# Mutating a Nanobody Against the AraC-type DNA-Binding Protein of Paenibacillus

The target is the AraC-type DNA-binding protein from Paenibacillus, possibly a single domain of it, and the binder is a nanobody. Residues are numbered sequentially along each chain shown.

Target sequence: MLMTLMRETGLLQEESASVPGGNVPESPAMLRAKKYLDHHYKDRITLDTLQDISGISKFHLIRMFTETYHLAPHAYQNLLRINYAKEQLLQGKTSADVAAESGFYDQSHFTRAFAGCVGTTPLRYAKAASS

Starting nanobody sequence, the first baseline: QVQLQESGGGLVEAGGSLRLSCLGSGLLSSLDDMGWFRQAPGKEREFVASISRSGSTTNYADSVKGRFTISRDNAKNTVYLQMSSLKPEDTAVYYCAGINRYSELVWGQGTQVTVSS

A model of the two together, with the target as the first chain:
């Protein structure tokens, strides 16, 4: 779930308003995980890999990353992939090519993630942008 | 989406044993690590135990090591927590949790465990 949708569901807003430490400073472990995602988001990234990079367990990694960045690690990765996908669709590439080049598992997952983040399907987004 | 349902909670005397079950409504094999957390009144939800998808790797909080055993049966879509040598401080609502393919936590509704002295 992308940050915008999490705000619409009220989950992030409630956590920011009611939870002490909602603005937790970046720890070195979180920064390593974030930088890895920033540079490798098109690749398949497992929680095992992020665990190895950060040095903390998967459950703890997800909790700390979400507290620090307000998105789960793969939701953050999907945000990066979607931003790349938007640029590629504006260049006229097909949704099938863009899904593959953005690193999504399959086109169904891509379409769902894109619609969740952007508010419209990749096809409609590309058509609106080209008109 | 997998939904998780805990069962097996209840009242037990100190020193006793209890087995919690967590049944998935979908394929648990689609989830990565599974685990148990607990929350006592007025306290934050704390980690208890975790188990990898294959069942080969387990982790336990120090407070429960040697007393609790987590296990996983993907064919039955179930994760178990065998609790023994229970203490009054183990009293809490116990939550099953899983990590989905989006690295998000999926939670059950919780089951109450009460350990009387």
């Amino acid at each position: 779930m992308l940050m915008t949708l999490m705000r619409e569901t009220g989950l992030l807003q409630e956590e920011s308003a009611s939870v002490p430490g909602g603005n937790v400073p970046e720890s070195p472990a979180m920064l390593r995980a974030k930088k890895y995602l920033d540079h490798h988001y098109k690749d398949r990234i497992t929680l095992d890999t992020l665990q190895d990079i950060s040095g903390i367990s998967k459950f703890h990694l997800i909790r700390m990353f979400t507290e620090t960045y307000h998105l789960a690690p793969h939701a953050y990765q999907n945000l990066l992939r979607i931003n790349y996908a938007k640029e590629q669709l504006l260049q006229g590439k097909t949704s099938a090519d863009v899904a593959a080049e953005s690193g999504f598992y399959d086109q169904s997952h891509f379409t769902r993630a894109f619609a969740g983040c952007v508010g419209t399907t990749p096809l409609r987004y590309a058509k609106a942008a080209s008109s | 989406q997998v939904q998780l349902q805990e069962s097996g909670g209840g009242l037990v005397e100190a020193g006793g044993s209890l087995r919690l079950s967590c049944l998935g409504s979908g394929l648990l094999s689609s989830l990565d690590d599974m685990g148990w957390f607990r929350q006592a009144p007025g306290k934050e939800r704390e980690f208890v135990a975790s188990i990898s998808r294959s069942g080969s790797t387990t982790n336990y909080a120090d407070s429960v090591k040697g007393r609790f055993t987590i296990s996983r049966d993907n064919a039955k879509n179930t994760v178990y927590l065998q609790m023994s040598s229970l203490k009054p401080e183990d009293t809490a609502v116990y939550y099953c949790a899983g990590i989905n393919r989006y690295s998000e936590l999926v939670w059950g509704q919780g089951t109450q465990v009460t350990v009387s002295s």

No laboratory measurement lies behind what follows: the complex structures were predicted, and each effect on binding was judged by computation from those structures.

## CDR1 and CDR2 opposite K58 and F59

The first design carried two CDR1 mutations, D to Y at position 32 and M to V at position 34. With them introduced, the predicted verdict for binding was impairment, so the baseline stayed as it was. In the baseline, the binder's D32 lay against the target's K58 and formed a salt bridge with it, while M34 only grazed the target's F59. In the new model neither Y32 nor V34 could be placed with confidence. Tyrosine has no negative charge to offer a lysine, which probably accounts for some of the loss, though the pair does not show what V34 contributed.

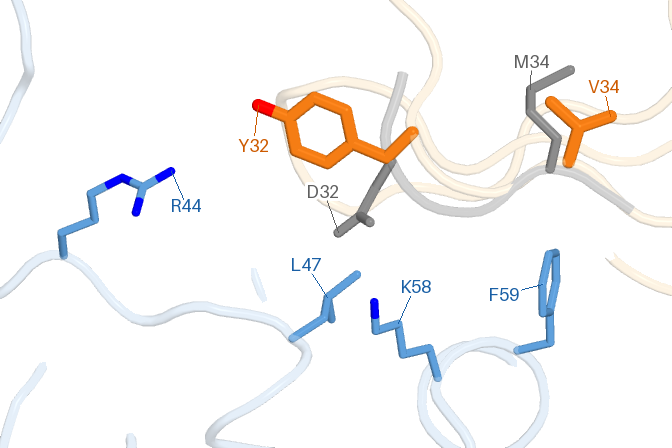
Close-up of D32Y and M34V, with the old side chains in gray, the new ones in orange and the target's R44, L47, K58 and F59 in blue. Dashes in these pictures mark polar contacts in a single prediction; the text counts only contacts that most of the models share.

The next design combined S to Y at position 50, in CDR2, with Y to H at position 102, in CDR3. Once these were introduced, the interaction between binder and target was predicted to weaken severely, and the baseline was kept. The binder's S50 had rested against the target's F59, and Y102 had made slight contact with the target's H74. Neither replacement had a reliable modelled position. Tyrosine is much larger than serine, so crowding near F59 is a reasonable inference, but H102 may have shared in the damage.

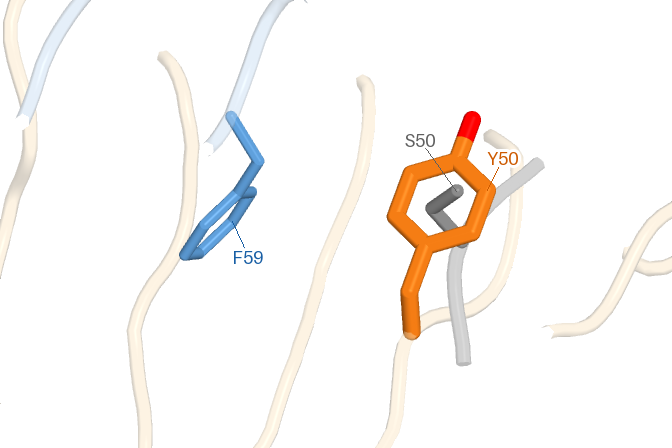
Close-up of S50Y near the target's F59.

## CDR3 position 103 near H74

The following design had a single mutation in CDR3, S to W at position 103. Under it, binding to the target was predicted to be better, and the design became the new baseline. The binder's S103 had touched the target's L47 and H74. W103 kept both and also reached I45, T46, L50 and P73, while the binder's D32 lost its packing against K58. The likely reason is size: the broad, largely nonpolar tryptophan could cover more of this surface than the small serine.

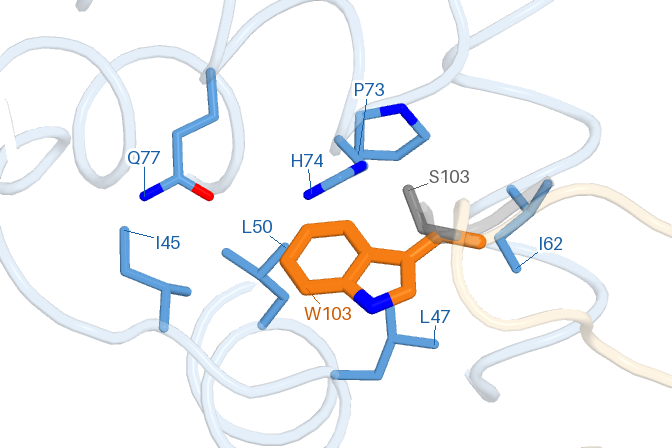
Close-up of S103W among the target's I45, L47, L50, I62, P73, H74 and Q77.

From that baseline, a design paired G to N at position 98 with W to F at position 103, both in CDR3. The predicted verdict for binding was severe impairment, and W103 stayed in the baseline. F103 still lay against the target's T46, L47, L50, P73 and H74; it gave up I45 and gained I62. N98 grazed F59 just as G98 had, and the binder's Y102 picked up contact with H74. These contacts do not explain so large a loss, and the pair does not show which mutation caused it.

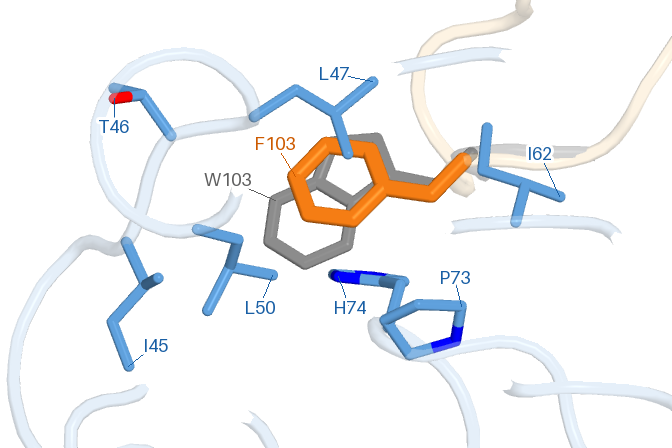
Close-up of W103F beside the target's I45, T46, L47, L50, I62, P73 and H74.

## CDR3 from position 98 to position 105

Next came S to N at position 52, in CDR2, together with R to P at position 101, in CDR3. Once both were introduced, the interaction was predicted to persist essentially unaltered, and the baseline was not replaced. Neither S52 nor R101 had a lasting contact with the target. N52 had none either, and P101 made only slight contact with the target's H74. Residues that carry little of the interface can probably be exchanged at little cost.

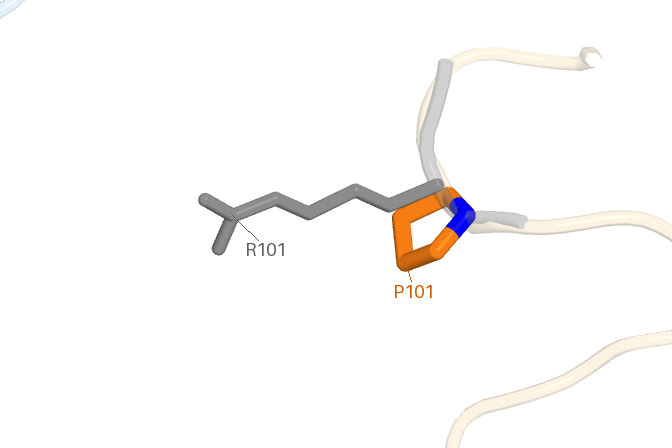
Close-up of R101P, with no target residue near enough to be drawn.

Another design joined G to E at position 98 with L to V at position 105, again in CDR3. Under these mutations, binding to the target was predicted to be far worse, and the baseline was retained. The binder's L105 had packed against the target's F59, I62 and R63. V105 only skimmed F59 and I62, and the binder's D33 lost its packing against F59. E98, like G98, merely grazed F59. Valine is smaller than leucine and may have filled the space less well, but the new charge at position 98 cannot be ruled out as a cause.

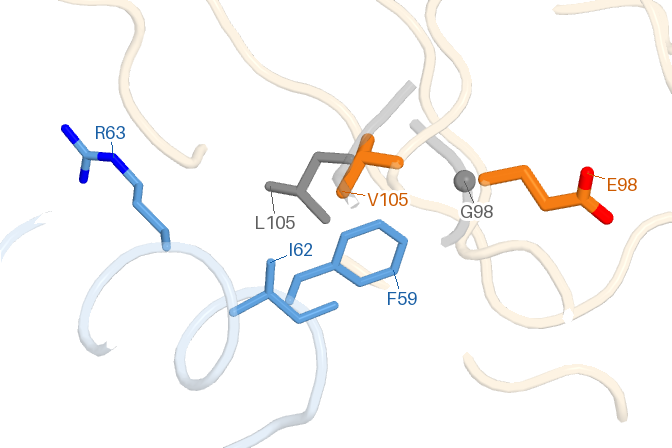
Close-up of L105V and G98E near the target's F59, I62 and R63.

A single CDR3 mutation followed, I to T at position 99. The predicted verdict for binding was severe impairment, and I99 remained in the baseline. The binder's I99 had been in contact with the target's L47, K58, F59 and I62, whereas T99 had no dependable position in the model. Threonine is more polar than isoleucine, which probably suits this largely nonpolar group of neighbors poorly.

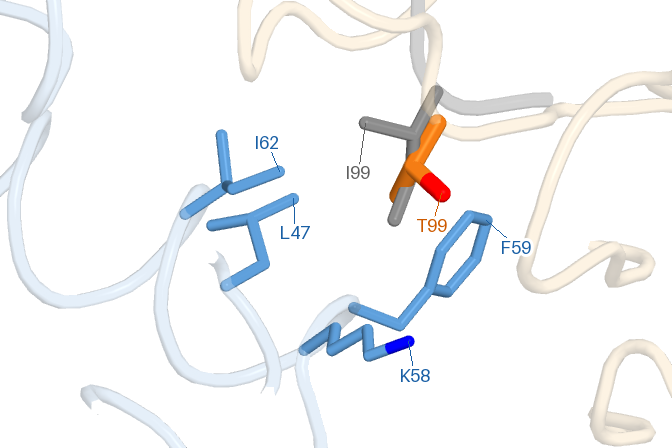
Close-up of I99T beside the target's L47, K58, F59 and I62.

The next design changed L to F at position 105. With this one mutation introduced, the interaction was predicted to hold at about the same strength, so the baseline did not move. F105 touched the same target residues as L105 had: F59, I62 and R63. Elsewhere, the binder's D32, F47 and Y102 gained packing against K58, F59 and H74 respectively, while I99 lost its contact with L47. Phenylalanine is also large and nonpolar, which may be why it could stand in for leucine.

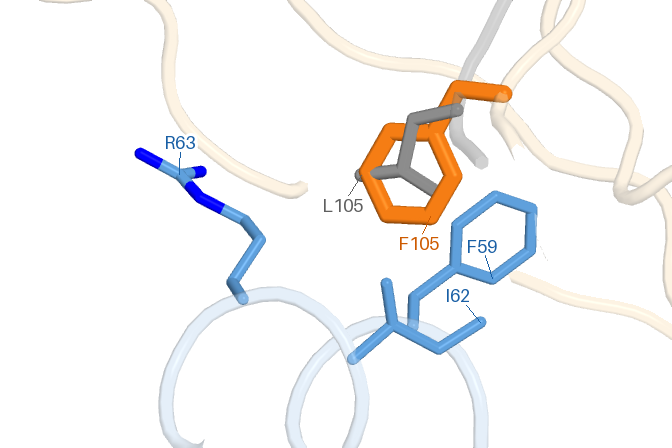
Close-up of L105F against the target's F59, I62 and R63.

## CDR1 position 33, then CDR3 again

Attention then passed to CDR1, with D to Q at position 33. Under this mutation, binding to the target was predicted to be worse, and D33 was kept in the baseline. The binder's D33 had packed against the target's K58 and F59 and formed a salt bridge with K58. Q33 kept only the packing against F59. Glutamine is neutral, so the lost charge pairing is the probable reason.

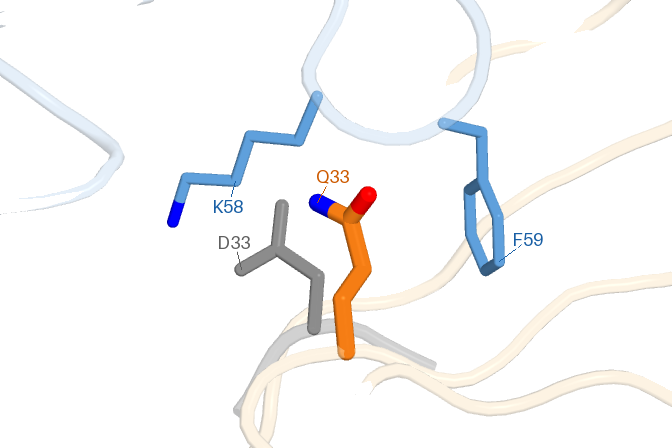
Close-up of D33Q near the target's K58 and F59.

A further design paired L to I at position 28, in CDR1, with L to I at position 105, in CDR3. The predicted verdict for binding was improvement, and the design became the new baseline. Position 28 had no lasting contact with the target before or after. I105 touched F59, I62 and R63, exactly as L105 had. The binder's D32 regained its packing against K58, while I99 lost its contact with L47. The contacts offer no clear reason for the gain, and the two mutations were not separated.

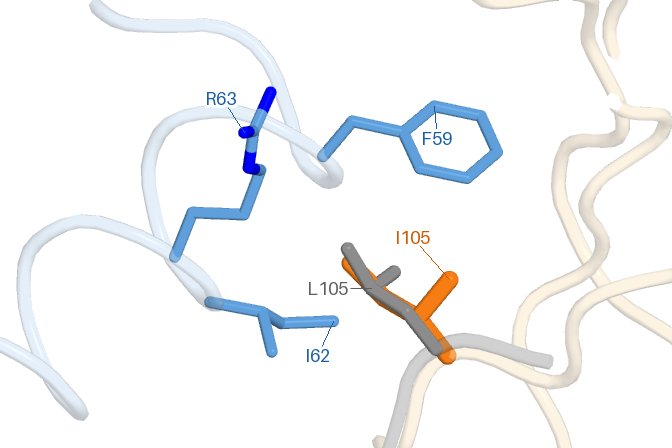
Close-up of L105I beside the target's F59, I62 and R63.

On this baseline, R to P at position 101 was introduced alone. The interaction was predicted to be essentially unchanged, and the baseline kept R101. Neither the arginine nor the proline held a lasting contact with the target, which fits the small effect.

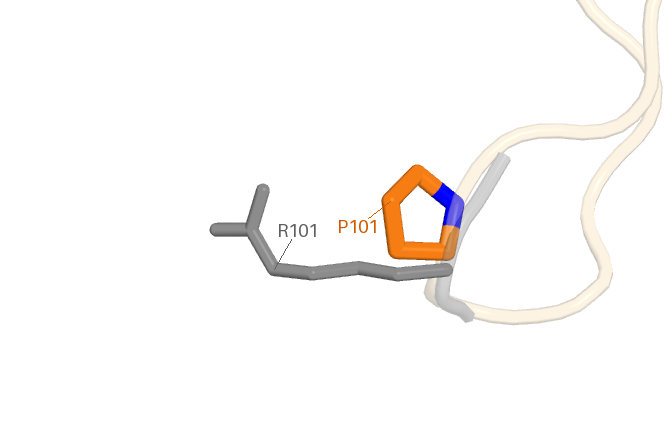
Close-up of R101P on its own, with no target residue near enough to be drawn.

## Positions 35, 50 and 97 around F59

The next design combined S to P at position 50, in CDR2, with A to L at position 97, in CDR3. Under these mutations, binding to the target was predicted to be far worse, and the baseline stood. The binder's S50 and A97 had both rested against the target's F59. L97 still did, but P50 did not, and the nanobody settled differently on the target. The binder's F37 lost its contacts with F59 and R63, and the backbone hydrogen bond from the binder's R45 to R63 disappeared. The bulkier leucine may have forced the shift, though P50 could equally have contributed.

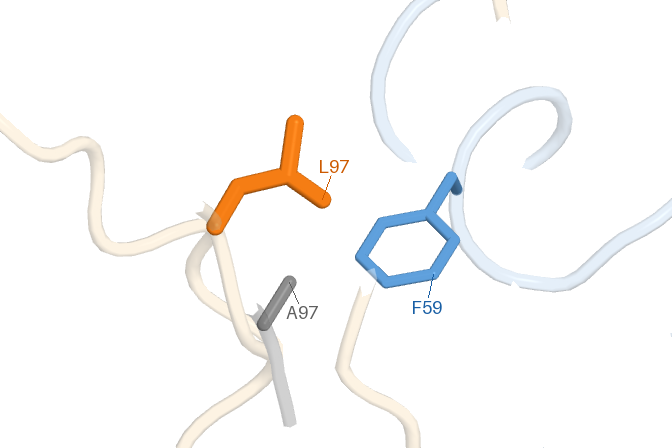
Close-up of A97L near the target's F59.

Another design changed the same two positions, with S to R at position 50 and A to F at position 97. The predicted verdict for binding was again severe impairment, leaving the baseline in place. F97 kept contact with F59, but R50 did not, and the binding pose moved once more. The binder's W103 gained I62 and its W107 gained F59, while D33 lost F59, F37 lost R63, and the R45 backbone hydrogen bond to R63 was broken. Both new side chains are much larger than the old ones, so crowding is again a plausible cause.

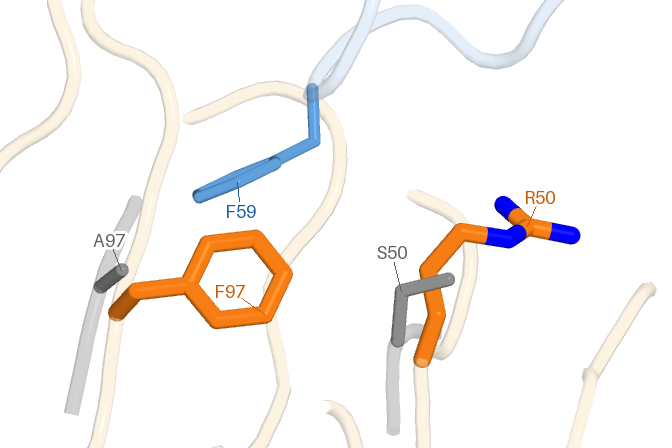
Close-up of A97F and S50R near the target's F59.

Next, G to F at position 35, in CDR1, was paired with S to L at position 50. Once these were introduced, the interaction was predicted to weaken severely, and the baseline was kept. F35 packed against F59, which G35 had only grazed, but L50 lost the contact that S50 had made. The pose changed here too: W103 gained I62 and W107 gained F59, while D32 lost K58, D33 lost F59 and F37 lost R63. Added bulk may have displaced the binder, but the pair does not show which side chain was responsible.

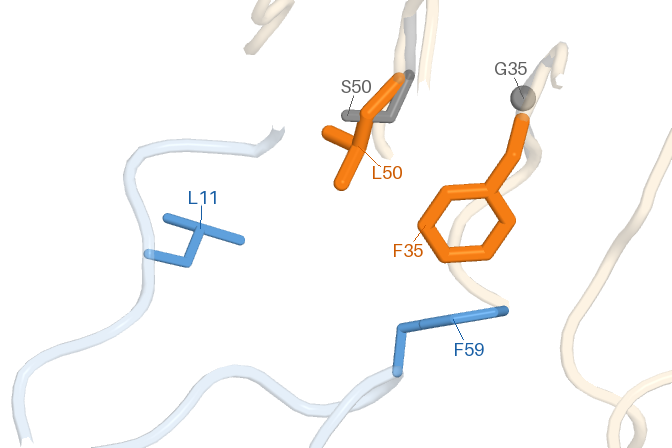
Close-up of G35F and S50L near the target's L11 and F59, with the old binder laid onto the new pose.

## CDR1 position 34 and CDR3 position 103

The next design brought together M to V at position 34, in CDR1, and W to H at position 103, in CDR3. Under these mutations, binding to the target was predicted to be better, and the design became the new baseline. V34 grazed F59 much as M34 had. H103 gave up W103's contacts with I45, T46 and L50, kept L47, P73 and H74, and gained I62. Its side chain also formed a hydrogen bond to the backbone of the target's H74. The binder's D32 gained contact with L47, while the R45 backbone hydrogen bond to R63 was lost. The polar histidine's new hydrogen bond may have made up for its smaller contact area, though V34 could have helped.

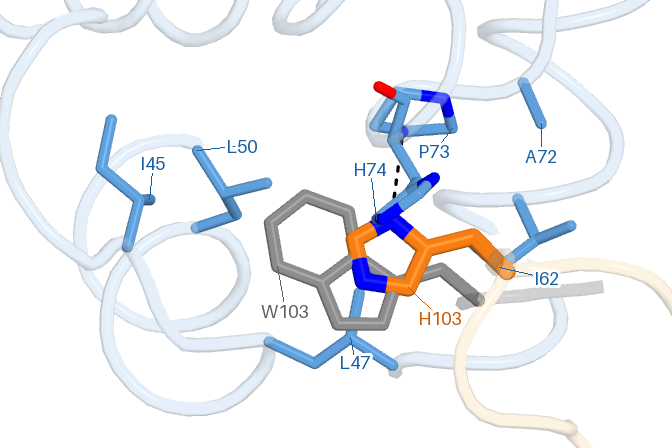
Close-up of W103H among the target's I45, L47, L50, I62, A72, P73 and H74.

## The resulting complex

That last design was the overall best, and its binding was predicted to be far better than that of the starting nanobody. It differs from the start by L28I, M34V, S103H and L105I.

Final nanobody sequence: QVQLQESGGGLVEAGGSLRLSCLGSGLISSLDDVGWFRQAPGKEREFVASISRSGSTTNYADSVKGRFTISRDNAKNTVYLQMSSLKPEDTAVYYCAGINRYHEIVWGQGTQVTVSS

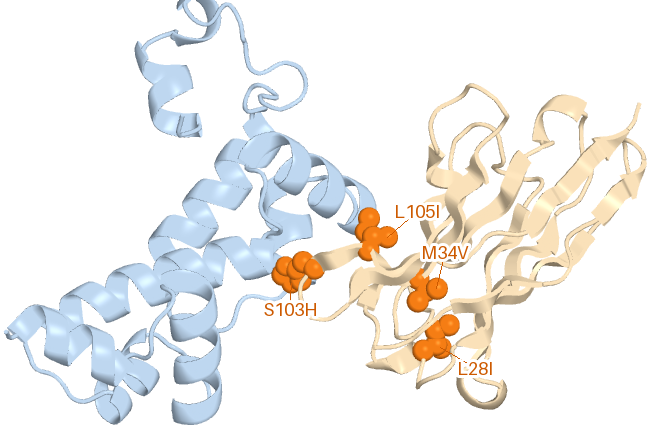
The whole final complex, with the target in pale blue, the binder in pale orange and the side chains that differ from the start shown as orange spheres.

## What this target wants from a binder

The predictions favor a binder that centers on the target's F59 and the residues around it. Two acids in CDR1 face K58. Replacing D33 alone with neutral glutamine was predicted to weaken binding, and replacing D32 pointed the same way, though only alongside M34V. Since M34V later appeared in an improved pair, valine at position 34 seems acceptable.

In CDR3, position 99 needs a nonpolar side chain such as isoleucine; threonine alone was predicted to be very costly. Position 105 also calls for a sizeable nonpolar residue. Leucine and phenylalanine were about equal, isoleucine appeared in an improved pair, and smaller valine appeared in a poor one. At position 103, tryptophan was predicted to be better than serine, and histidine, with its hydrogen bond to H74, did better still alongside M34V. Phenylalanine fared badly there, but only together with G98N.

Bulk close to F59 is best avoided. Every replacement of S50 was predicted to be far worse, whether tyrosine, proline, arginine or leucine, although each came with a second mutation. Larger residues at positions 35 and 97 were tried only in those pairs, so the small G35 and A97 are best kept as a precaution. The same caution applies to G98, whose two replacements both came in poor pairs. Position 101, by contrast, appears free to vary: proline there made little predicted difference.